The target is UDP-N-acetylmuramoylalanine--D-glutamate ligase from Bacillota.

Target sequence: MADYKIQFCENNFSFGTDKIIEMLENEIDNDIEIEIVSCLGFCDDCSTSPFALINGEIVQADTPEELFEEIKSYIL

Starting nanobody, numbered sequentially along the chain: QVQLQESGGGLVQAGGSLRLSCTTSGRISILAYDSWFRQAPGEEREFVGAISSFTGRTYYADSVKGRFTISRDNAKNTFYLQMNSLKTEDTAVYYCAASQVIRSYESAENYAYWGQGTQVTVSS

All structures here are predicted, and every verdict on binding is computed from them rather than measured.

The first variant makes the replacements S52A and Y105P in the starting nanobody, its parent, and is predicted to be damaging. Ser52 in CDR2 hydrogen-bonds to target Glu25, which an alanine side chain cannot do. Binder Tyr105 has no stable target contact, though proline could constrain its loop, CDR3. The variant cannot be placed reliably on the target, so both explanations are inferences from the parent.

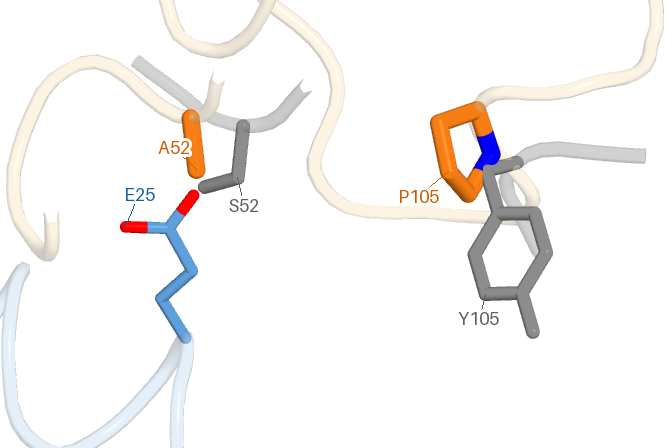
S52A and Y105P with target Glu25, showing old side chains in gray, new ones in orange and target residues in blue. Dashes in these pictures mark polar contacts in a single prediction; the text counts only contacts that most of the models share.

F54K with Y59N, both in CDR2, is also predicted to be damaging. In the parent, Phe54 rests against target Ile21, while Tyr59 only grazes target Glu25. Lysine puts a charge at a hydrophobic contact, plausibly the greater disturbance, but no trustworthy model of the complex emerges to show it.

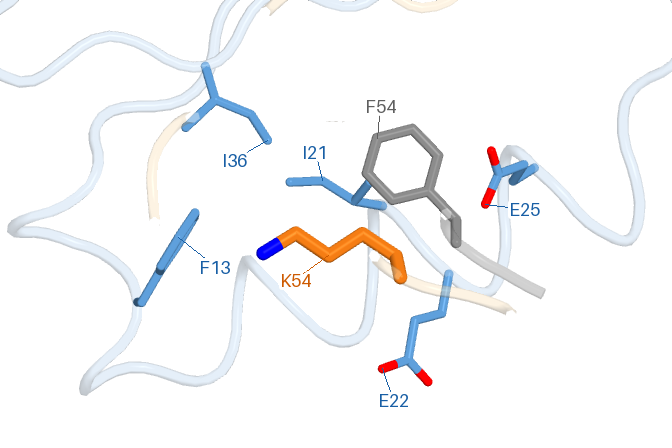
F54K with target Phe13, Ile21, Glu22, Glu25 and Ile36.

The prediction for S52K plus E109T is a damaging one. Lysine might in principle pair with target Glu25, but it is probably too long for the spot where the binder's small serine makes its hydrogen bond. Glu109 in CDR3 has no consistent contact to lose, and the variant's position is uncertain.

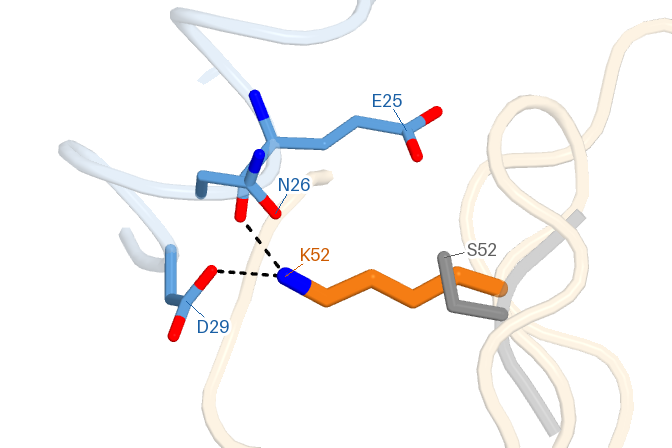
S52K with target Glu25, Asn26 and Asp29.

Combining F54M and Q100R is predicted to be damaging. Methionine stays hydrophobic but lacks the flat ring that meets target Ile21. Gln100 in CDR3 bonds to target Ile34 backbone to backbone, which arginine could also do, so that contact offers no explanation. No dependable binding mode is found.

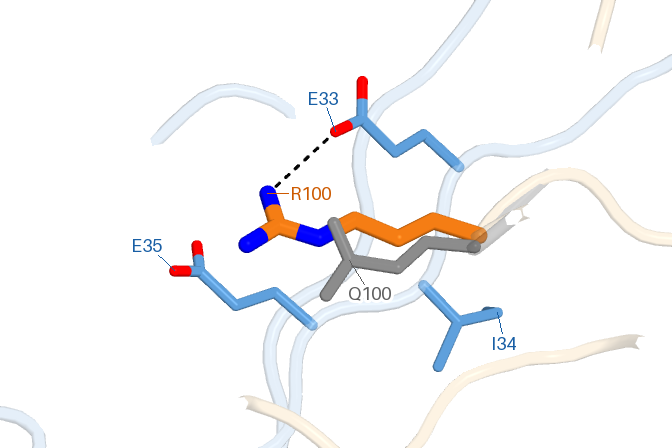
Q100R with target Glu33, Ile34 and Glu35.

Y33H and T55E together are computed to be damaging. Both parent residues lean on target Glu25, and Tyr33 in CDR1 also hydrogen-bonds to it. The shorter histidine may not reach, and glutamate at binder position 55 would bring like charges together. Either could explain why the variant has no clear placement.

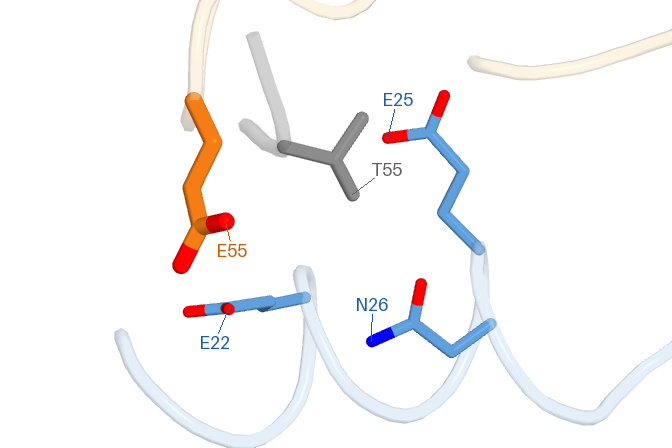
T55E, with the variant overlaid on the parent's pose, and target Glu22, Glu25 and Asn26.

Next comes T55K with Q100Y, predicted to be damaging. Lysine looks complementary to target Glu25, but it gives up the compact shape with which binder Thr55 sits against that residue. Tyrosine adds bulk beside the main-chain bond to target Ile34. With the complex poorly defined, neither replacement can be singled out.

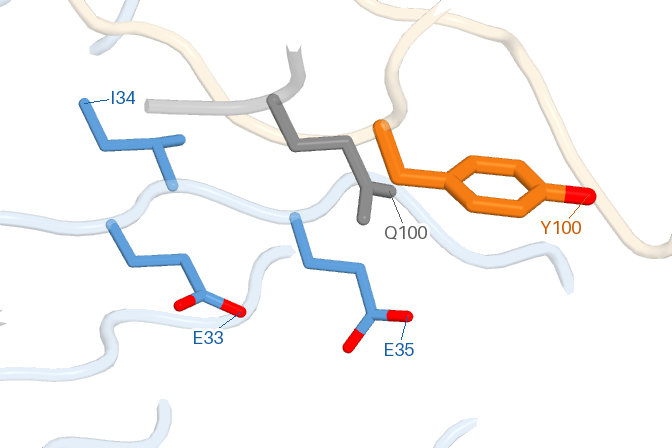
Q100Y with target Glu33, Ile34 and Glu35.

Two CDR3 replacements, I102E and S104K, are predicted to be damaging as a pair. The parent's Ile102 nestles against target Leu24, Glu25 and Ile32 and makes a backbone bond with the last. Glutamate would probably be costly among these hydrophobic and acidic neighbours. Lysine removes the Ser104 hydroxyl that bonds to target Asp31, and the model is too uncertain to show a compensating salt bridge.

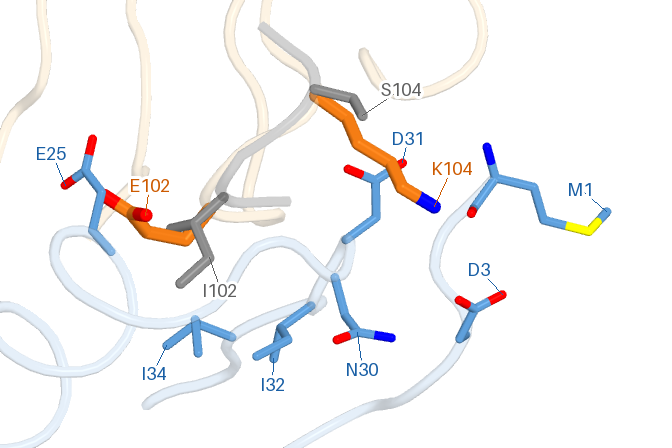
I102E and S104K, superimposed on the parent's pose, with target residues including Glu25, Asp31, Ile32 and Ile34.

The variant carrying T55N and R57S comes out as damaging in the prediction. Arg57 in CDR2 hydrogen-bonds to target Asn26 across a gap that serine is unlikely to span. Asparagine also lacks the branched, partly nonpolar shape of the threonine lying against target Glu25. The new contacts cannot be assigned.

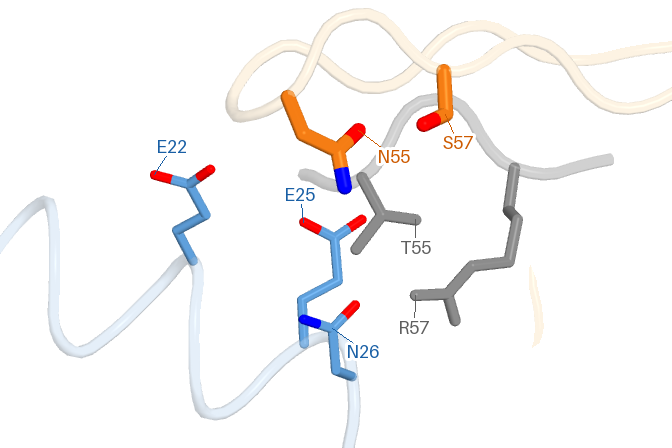
T55N and R57S with target Glu22, Glu25 and Asn26.

F54S paired with E109I is predicted to be damaging. Serine offers almost none of the nonpolar surface that binder Phe54 presents to target Ile21. Since binder Glu109 makes no lasting contact, loss of the ring is the likelier cause, although the variant yields no reliable complex to inspect.

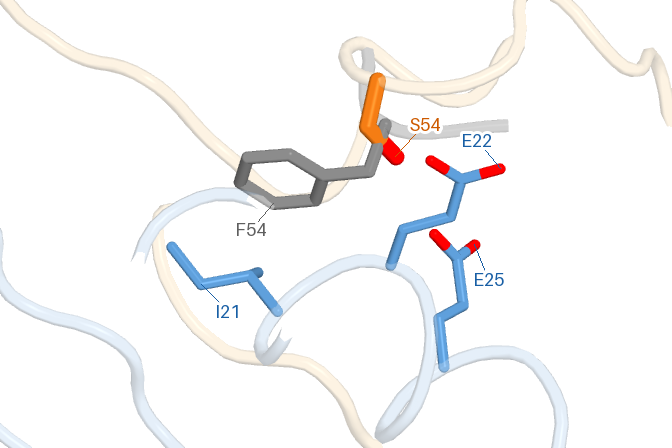
F54S, placed on the parent's pose, with target Ile21, Glu22 and Glu25.

For F54N with R103Y, the predicted effect is damaging. Arg103 in CDR3 lies along target residues Ile28 to Asp31, bonding to the Ile28 backbone and forming a salt bridge with Asp29. Tyrosine cannot keep that charge pair, and asparagine is a poor substitute for the ring on target Ile21. No convincing placement results, and the two effects cannot be separated.

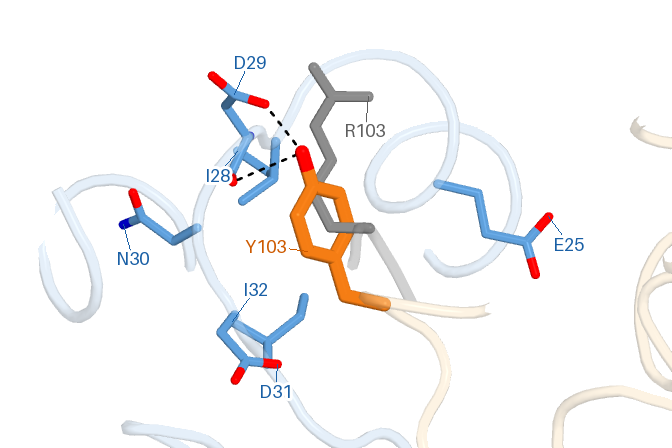
R103Y with target Glu25, Ile28, Asp29, Asn30, Asp31 and Ile32.

V101T and S104G are jointly predicted to be damaging. Val101 in CDR3 touches target Ala2, Asp31 and Glu33, and threonine keeps its shape while adding polarity. Glycine removes the side-chain hydrogen bond to target Asp31 and may loosen the loop. Where this variant would sit remains unresolved.

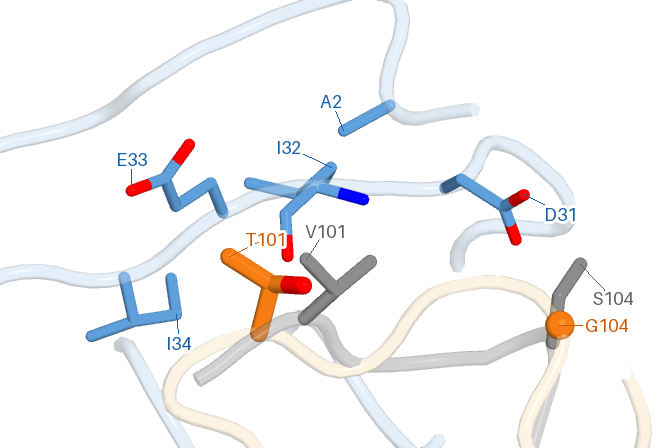
V101T and S104G, overlaid on the parent's pose, with target Ala2, Asp31, Ile32, Glu33 and Ile34.

Introducing T55R alongside V101F is predicted to be damaging. Both replacements put large side chains where small branched ones already meet the target, binder Thr55 at target Glu25 and binder Val101 around target Glu33. Crowding is a reasonable guess, though the modelled complex is too doubtful to confirm it.

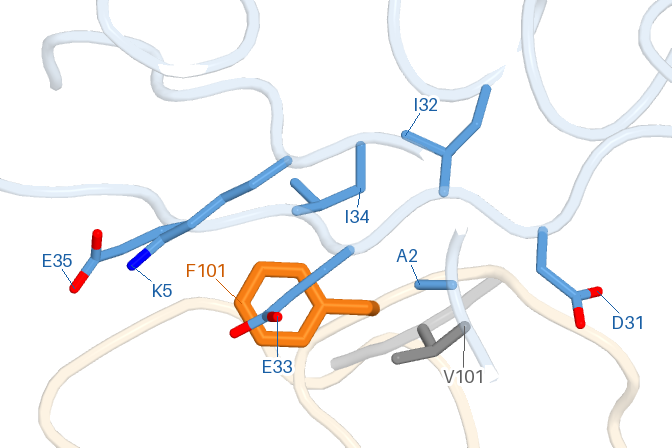
V101F, superimposed on the parent's pose, with target residues including Ala2, Lys5, Asp31 and Glu33.

A damaging effect is predicted for F54R with Q100M. Arginine sets a charged group where the parent has a ring against target Ile21, which probably suits that residue poorly. Methionine could retain the backbone bond to target Ile34, but the variant settles into no credible arrangement. The starting nanobody remains the parent.

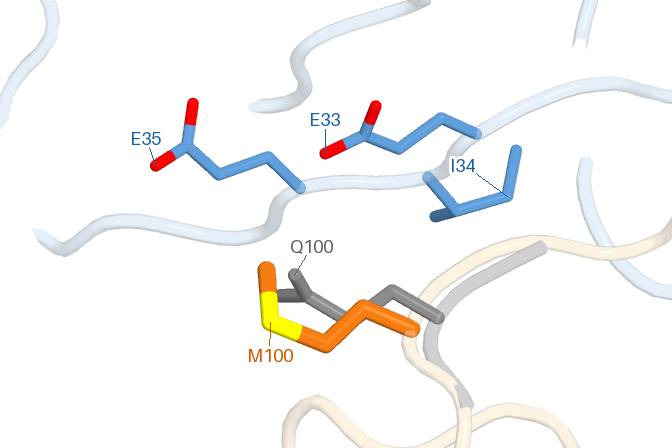
Q100M, placed on the parent's pose, with target Glu33, Ile34 and Glu35.

D34L with Q100N is predicted to be strongly advantageous. The nanobody shifts on the target. Where Gln100 pairs its backbone with target Ile34, Asn100 pairs with target Ile36, further along the strand, and its side chain also hydrogen-bonds to the Ile36 backbone. The shorter amide plausibly has the right reach for this strand edge.

In CDR1, Arg27 gains a salt bridge with target Glu10 and contact with target Ser38, and Ser29 now meets Glu10 too. In exchange, binder Tyr33 loses its hydrogen bond to target Glu25, and binder Val101 leaves target Ala2 and Asp31. Binder position 34 has no stable target contact as either aspartate or leucine. It usually faces inward in nanobodies, so leucine may help support the loops, and the gain cannot be assigned to either replacement alone. Both are carried forward in the new parent.

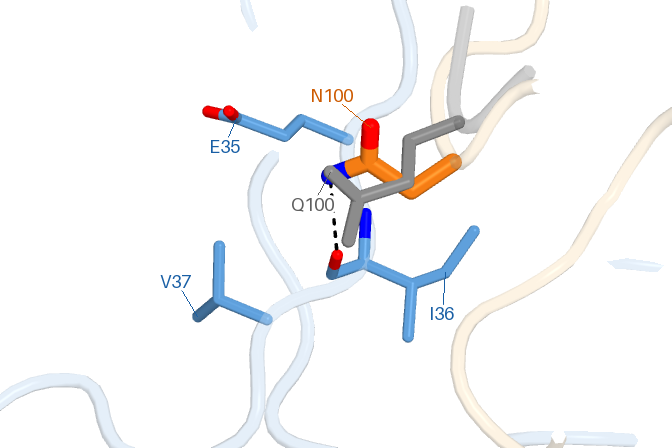
Q100N, with the old binder overlaid on the new pose, and target Glu35, Ile36 and Val37.

On this parent, R27K plus V101S is predicted to be damaging. Lys27 keeps the salt bridge with target Glu10 but lacks the arginine's close fit against target Glu10 and Ser38. Ser101 trades the valine's packing against target Glu33 and Glu35 for hydrogen bonds to Glu33 and the backbone of target Ile34. Binder Arg103 also loses touch with target Met1. The added polar bonds apparently do not repay the lost packing, and the parent is kept.

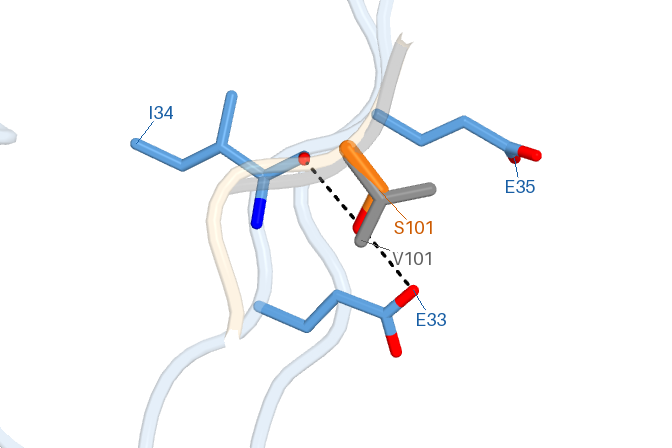
V101S with target Glu33, Ile34 and Glu35.

R103Y together with N110I is predicted to be advantageous. In the shifted pose, binder Arg103 lies against target Met1 and Glu33, forming a salt bridge with the latter. Tyr103 gives up that bridge but fits against target Ala2, Ile32 and Glu33, and hydrogen-bonds to target Asp31 and the backbones of Met1 and Ala2. A ring tipped with a hydroxyl seems well suited to this mixed surface.

R103Y also appears in the earlier damaging pair, but there it accompanies F54N and starts from a pose in which the arginine has other partners. Binder position 110 makes no persistent contact before or after, though an indirect contribution is possible. Both replacements pass into the parent.

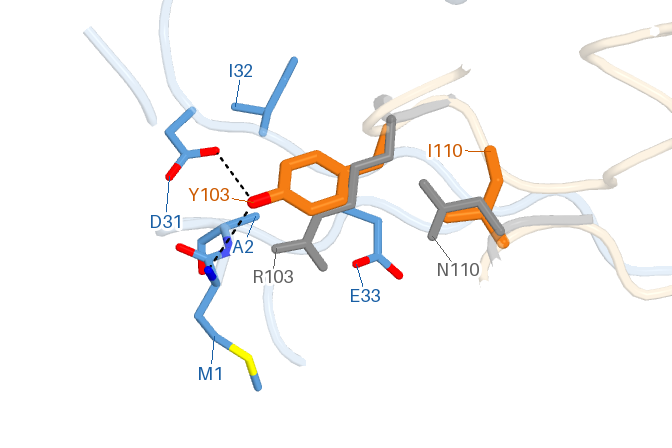
R103Y and N110I with target Met1, Ala2, Asp31, Ile32 and Glu33.

With F54Y and Y103V, the predicted result is damaging. Binder Tyr54 touches the same target residues as the parent's Phe54: Phe13, Asp18, Ile21, Glu22 and Ile36. Binder Val103 retains only the contact with target Glu33 and loses the tyrosine's hydrogen bonds. That points to position 103 as the likelier cause, although a cost from the added hydroxyl at position 54 is not excluded. Neither replacement is kept.

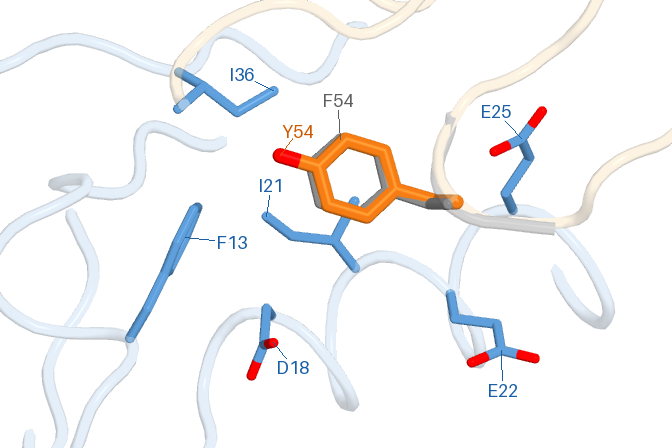
F54Y with target Phe13, Asp18, Ile21, Glu22, Glu25 and Ile36.

The best design overall carries D34L, Q100N, R103Y and N110I. Together they are predicted to be strongly advantageous over the start, with moderate confidence in the modelled interface.

Final sequence: QVQLQESGGGLVQAGGSLRLSCTTSGRISILAYLSWFRQAPGEEREFVGAISSFTGRTYYADSVKGRFTISRDNAKNTFYLQMNSLKTEDTAVYYCAASNVIYSYESAEIYAYWGQGTQVTVSS

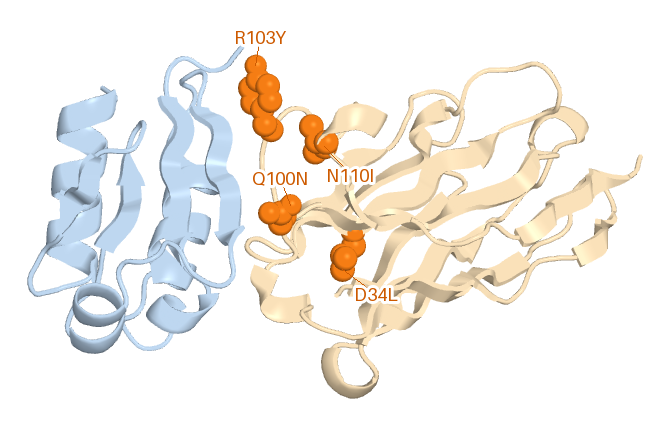
The whole final complex, with the target in pale blue, the binder in pale orange and side chains that differ from the start as orange spheres.

The predictions favor a binder whose CDR3 runs along the target's strand, with Asn100 and Ile102 bonding backbone to backbone with target Ile36 and Ile34. The preferred side chains are a short amide at position 100, branched hydrophobic residues at 101 and 102 and, in this pose, tyrosine at 103 to reach the target's N-terminus and Asp31.

In CDR2 they favor phenylalanine at 54, over the patch around target Phe13, Ile21 and Ile36, with the small hydroxyl residues Ser52 and Thr55 beside target Glu25. In CDR1, Arg27 supplies both charge and packing at target Glu10, supported by binder Ser29 and Ile30. Binder Leu34 and Ile110 accompany the gains without stable target contacts, so their roles remain open.

The predictions argue against charged or small polar residues at binder position 54, long charged ones at 52, 55 and 102, and a polar or much larger residue at 101. Although the target surface is acidic, no variant that introduces an extra lysine or arginine is predicted to be advantageous. All replacements come in pairs, so these preferences for single positions are inferences, but together they favor close fit and backbone hydrogen bonding over added charge.